Interviewer: The target is acyl-CoA-binding protein homolog 3 from Caenorhabditis elegans: MSLQEKFDAAVEIIQKLPKTGPVATSNDQKLTFYSLFKQASIGDVNTDRPGIFSIIERKKWDSWKELEGVSQDEAKERYIKALNDMFDKIAEELDVAAWLEQIDPVIKTNLALIGK

The starting nanobody is: QVQLVETGGGLVQPGGSLRLSCTASGFLFYYSETRWVRQAPGKGLEWLSGISAFEGTTTYADSVKGRFTISRDNAKNTLYLQMNSLQPDDTAVYFCAAEEDYYIYSLSDDDDNDYWGQGTQVTVSS

Here is the predicted structure of the unmutated complex.
Amino acid sequence: MSLQEKFDAAVEIIQKLPKTGPVATSNDQKLTFYSLFKQASIGDVNTDRPGIFSIIERKKWDSWKELEGVSQDEAKERYIKALNDMFDKIAEELDVAAWLEQIDPVIKTNLALIGK
Amino acid sequence: QVQLVETGGGLVQPGGSLRLSCTASGFLFYYSETRWVRQAPGKGLEWLSGISAFEGTTTYADSVKGRFTISRDNAKNTLYLQMNSLQPDDTAVYFCAAEEDYYIYSLSDDDDNDYWGQGTQVTVSS
Repeated sequence: MSLQEKFDAAVEIIQKLPKTGPVATSNDQKLTFYSLFKQASIGDVNTDRPGIFSIIERKKWDSWKELEGVSQDEAKERYIKALNDMFDKIAEELDVAAWLEQIDPVIKTNLALIGK
Repeated sequence: QVQLVETGGGLVQPGGSLRLSCTASGFLFYYSETRWVRQAPGKGLEWLSGISAFEGTTTYADSVKGRFTISRDNAKNTLYLQMNSLQPDDTAVYFCAAEEDYYIYSLSDDDDNDYWGQGTQVTVSS
């Protein structure tokens, strides 16, 4: 399975995670997935830094800018690793197999595709 | 620059068919949810059908199920709506819309990247 296919599977998992429940991402995790997605999909930041009054957009842009120079393939690998690390931590606190039966089945399928 | 451009609207007789197209640019179409929405004269917005990102799981409103078919071509960044068995109450402006969200947890209320086309008029009349 190609790196691109694993990356796409990982992105779909993040998009389909329930908004509520025992699995939640922190704001720092959200920025990590956002910035790695932008670097993987687009590459280096290609927009101007948002204006001083756009606090959240500046945080998003700054996190993407910090990845400048990271190759698109490296960013895909880091995205997948960040996802795997998140699920490893979840497994310490939750019966993941039981939880997977309660949510969109594509998440279980895609976790298997990326070797989880 | 994000653009969604609808085409294919027009005048059609009851029982007729039309195919709408929506060409997208300026955002990551493959990673986005896409949908068709209409607004009949004097009424609010009515969601009709959507395709999720990636391979595209389709969903339909009960009002159009069986008559309308949504599809998309990711290579051409184009969303389609095939409309069959059209009736006068299908008369509306039809909008293509997309949501670009790369994770499910928002950082703020303005995290939504919800994009809309200008709409195309469909008129069903004798």

Where do they meet?

Designer: On a mostly helical surface. Numbering each chain sequentially, binder Y31 in CDR1 hydrogen-bonds to target Q4 and D8, F54 in CDR2 covers target V11 and E12, and CDR3 reaches target L17, F37, I56 and K60. All structures and binding effects here are predictions, not measurements.

Interviewer: What does the first step, D101->Y, do?

Designer: Predicted affinity is essentially unchanged, so the start remains the parent sequence. Tyrosine keeps this CDR3 position's backbone hydrogen bond to target Q15 and adds packing there, but the pose shifts without a net benefit.

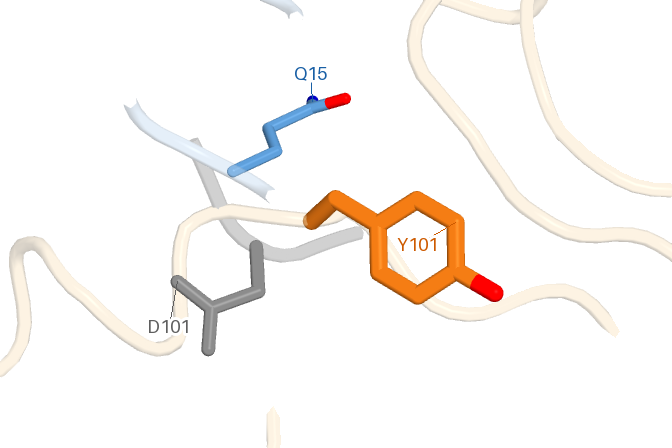
D101->Y beside target Q15, with the old side chain gray, the new one orange and the target's residues blue. These views use one predicted model apiece and draw its polar contacts as dashes; a bond that most other predictions lack is treated as absent in the text.

Interviewer: And Y30->N/Y31->F/S108->Y?

Designer: Computed binding goes down sharply. In the parent sequence, both CDR1 tyrosines lie against target D8, and S108 touches target I56. The variant cannot be placed reliably. Losing the hydrogen-bonding hydroxyl of Y31 is a plausible cause, but these mutations aren't separated.

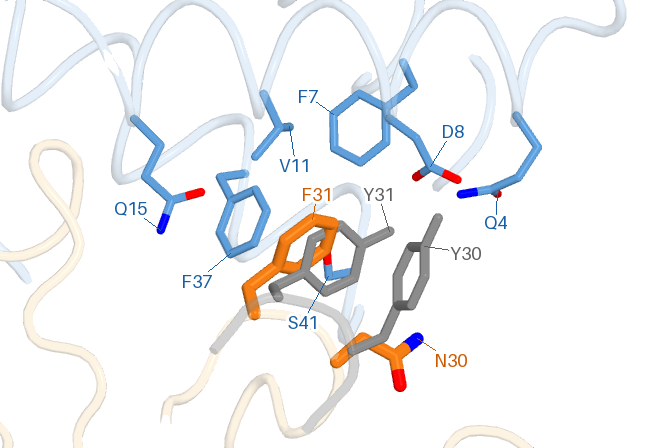
Y31->F and Y30->N near target Q4, D8, V11 and F37.

Interviewer: What about S32->H in CDR1?

Designer: It is a better predicted binder and becomes the parent sequence. Neither side chain holds a steady target contact, so the effect seems indirect. The pose shifts, and binder E55 and E100 form salt bridges with target K16 and K60, respectively.

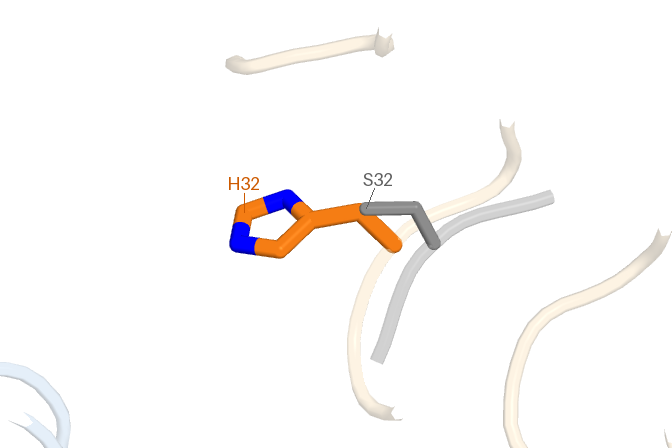
S32->H, with no target residue near enough to draw.

Interviewer: How does Y31->H/Y102->L fare?

Designer: Predicted affinity decreases steeply. Y31 had been hydrogen-bonding to target Q4 and D8 and resting against F7 and F37, while binder Y102 touched target Q15. The smaller replacements may not cover those surfaces, though the modelled complex is too uncertain to show their contacts.

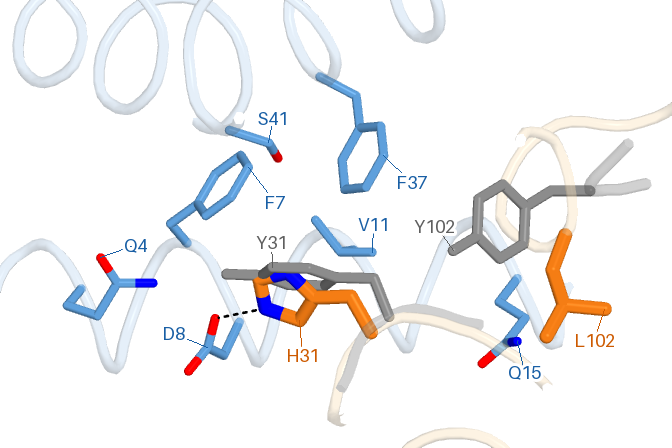
Y31->H/Y102->L near target Q4, D8, Q15 and F37.

Interviewer: And E99->D/Y103->W in CDR3?

Designer: Computed binding goes up slightly, and both mutations carry forward. Y103 only grazed the target, whereas the broader tryptophan ring rests on target Q15 and F37. That may help, although an indirect effect from position 99, which has no steady contact, can't be excluded.

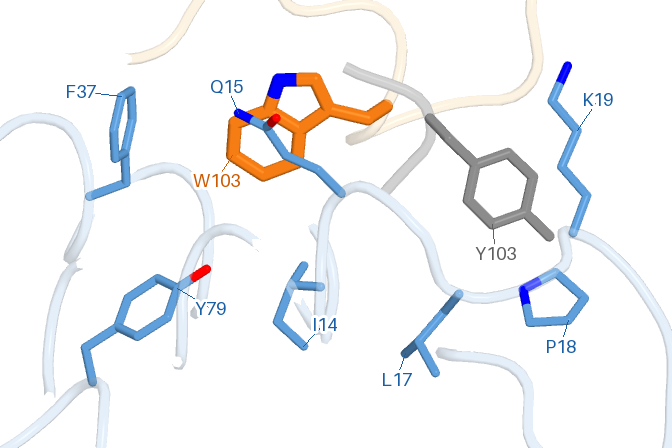
Y103->W among target I14, Q15, K19 and F37.

Interviewer: What comes of L28->V/E33->A/D101->N?

Designer: Predicted affinity increases, making this the parent sequence. Binder position 28 still only brushes target S41, and positions 33 and 101 have no lasting contacts. In the shifted pose, binder W103 hydrogen-bonds to the backbone of target L17 and lies against P18 and K19. That repositioning may explain the gain, but no single mutation can take credit.

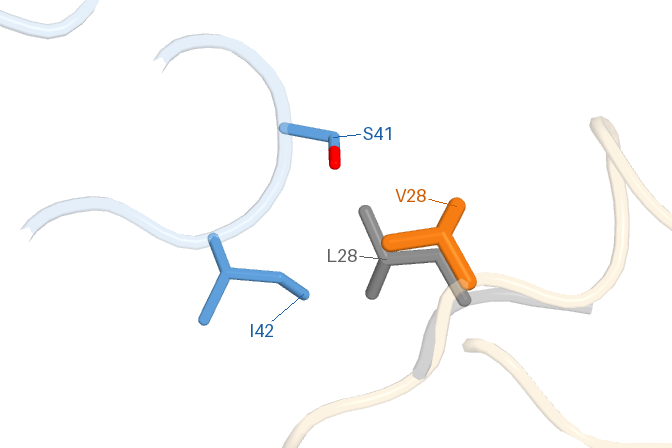
L28->V beside target S41 and I42.

Interviewer: And D112->E?

Designer: This is a better predicted binder, and the mutation is kept. The CDR3 side chain lengthens while retaining its charge. Neither version steadily touches the target, so the contacts don't explain the result.

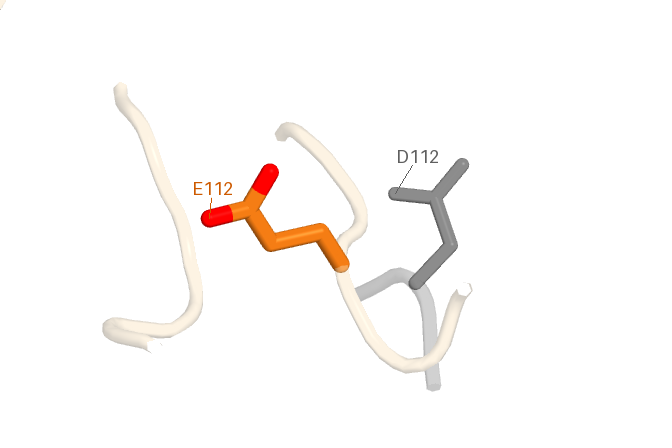
D112->E, with no target residue within drawing range.

Interviewer: What about Y102->F/I104->P/Y105->F?

Designer: Computed binding goes down a long way. In the parent sequence, Y102 hydrogen-bonds to target Q15, and Y105 to target Q15 and Y79. The phenylalanines keep some packing but lose those bonds. Proline still touches target I14, yet may distort the loop, since neighboring W103 loses its bond to target L17.

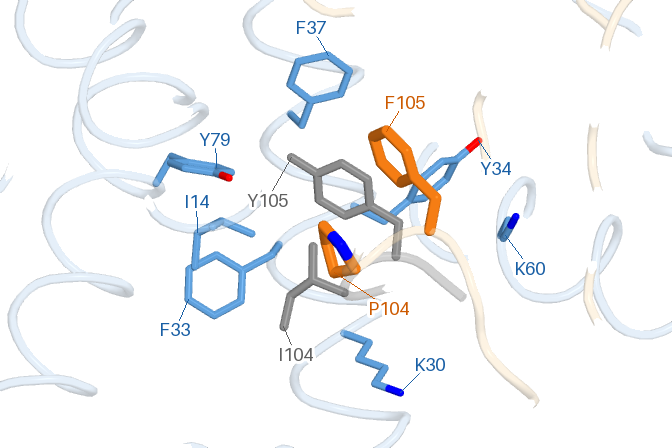
Y105->F and I104->P near target I14, F33, Y34, F37 and Y79.

Interviewer: How does S108->W do?

Designer: It is a far poorer predicted binder. Serine skimmed target I56, while tryptophan spreads over target N27, L31, I56 and K59. However, the pose moves, and binder Y102 and W103 lose their hydrogen bonds to target Q15 and L17. The added bulk seems to unseat the rest of CDR3.

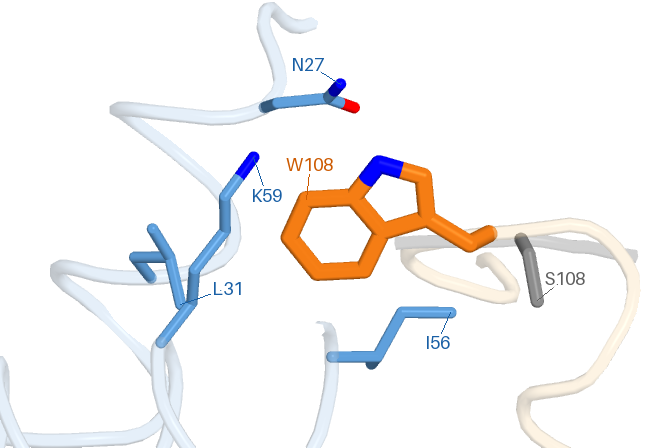
S108->W with target N27, L31, I56 and K59.

Interviewer: And Y102->F/W103->P/I104->L?

Designer: Predicted affinity decreases. F102 trades the hydrogen bond to target Q15 for packing against Y34 and F37. P103 cannot donate tryptophan's bond to target L17, and binder L104 moves from target I14 and T25 toward the L17 loop. Nonpolar contact apparently doesn't replace the lost bonds.

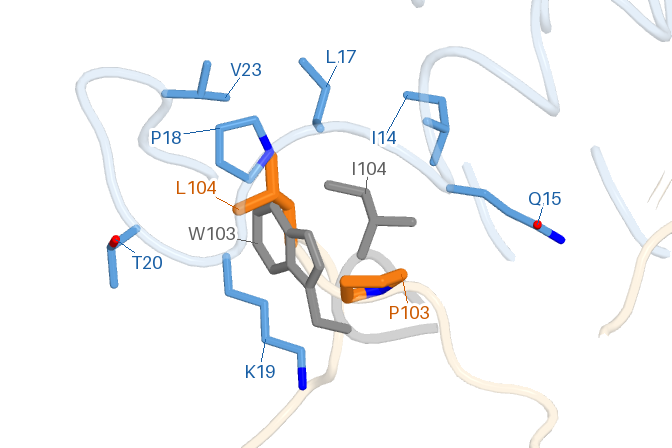
I104->L and W103->P near target Q15, L17, P18, K19 and V23.

Interviewer: What happens with Y102->H/D111->N?

Designer: Computed binding goes down. Histidine still hydrogen-bonds to target Q15, now through that residue's backbone, while neutral N111 gives up the salt bridge to target K60. Either change could contribute.

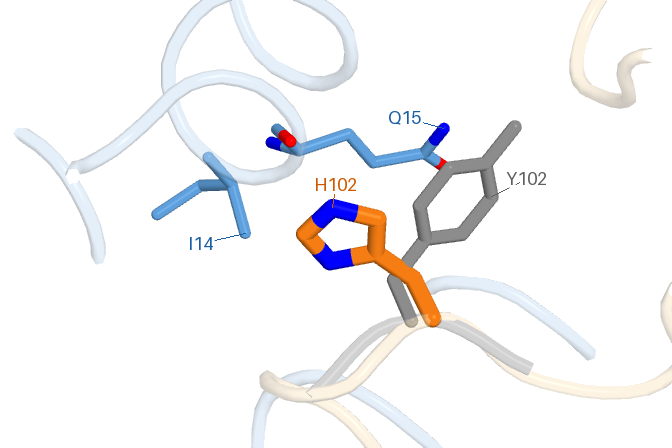
Y102->H beside target I14 and Q15.

Interviewer: And F27->Y in CDR1?

Designer: Predicted affinity decreases greatly. Both rings merely graze target I42, so local contacts offer no explanation. Binder Y31 loses its backbone hydrogen bond to target Q15 and its contact with S41, suggesting that the added hydroxyl disturbs CDR1.

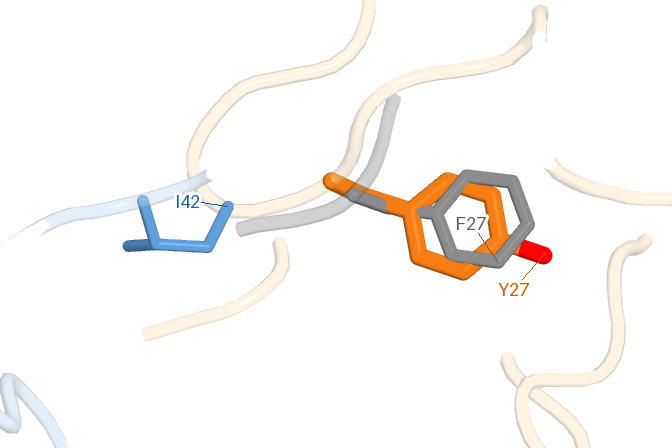
F27->Y beside target I42.

Interviewer: What about F27->M/E55->Q/D111->W?

Designer: That makes a poorer predicted binder. M27 stays at the fringe, near target I42. Removing the two acids relieves like-charge pairings with target E12 and E57 but sacrifices salt bridges to K16 and K60. Binder W111 adds packing around target L31 and I56 in a shifted pose, apparently without compensating.

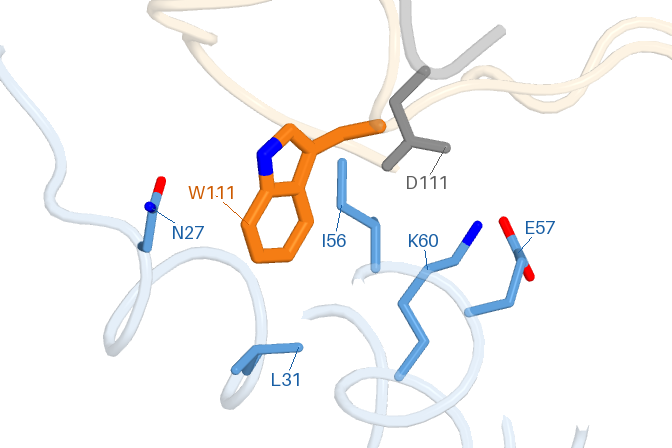
D111->W with target N27, L31, I56, E57 and K60.

Interviewer: And Y102->F/W103->K/D111->E?

Designer: Computed binding goes down heavily. E111 preserves the salt bridge to target K60, so the other mutations look likelier causes. F102 loses the hydrogen bond to target Q15, and K103 abandons tryptophan's hold on the target's L17 loop, scarcely reaching the like-charged K19.

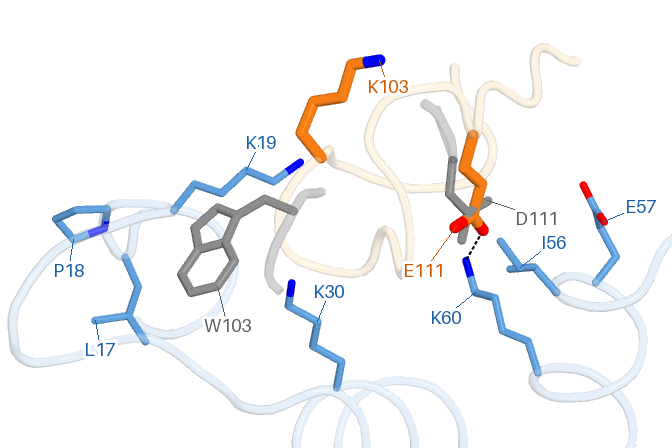
W103->K and D111->E near target L17, P18, K19, I56 and K60.

Interviewer: Which design comes out best overall?

Designer: The one carrying L28->V/S32->H/E33->A/E99->D/D101->N/Y103->W/D112->E, a far better predicted binder than the start, with a confidently modelled interface: QVQLVETGGGLVQPGGSLRLSCTASGFVFYYHATRWVRQAPGKGLEWLSGISAFEGTTTYADSVKGRFTISRDNAKNTLYLQMNSLQPDDTAVYFCAADENYWIYSLSDDDENDYWGQGTQVTVSS

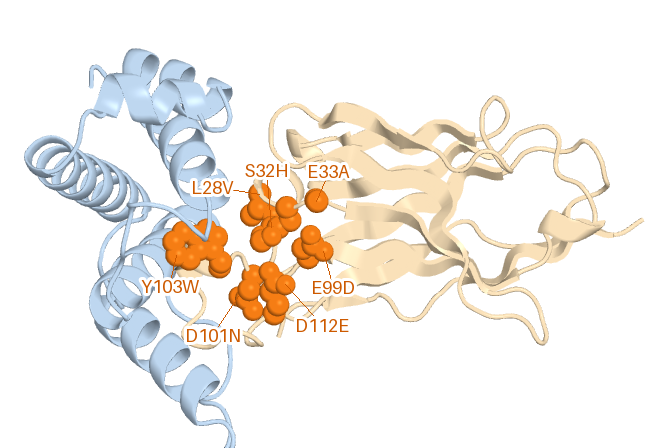
The final complex, with the target pale blue, the binder pale orange and side chains that differ from the start as orange spheres.

Interviewer: What does this target want from a binder?

Designer: The predictions favor aromatic side chains that also hydrogen-bond: Y31 at target Q4 and D8, Y102 at target Q15, W103 along the target's L17 loop, and Y105 among target F33, Y34, F37 and Y79. Binder F54 and L107 supply nonpolar packing, while acids at 55, 109 and 111 pair with target lysines.

They also favor keeping F27, H32, E112 and a small residue at 108. Avoid stripping the tyrosine hydroxyls or trading salt bridges for bulk, although that evidence comes from combined mutations. Extra contact at one position need not raise predicted affinity when it costs hydrogen bonds elsewhere.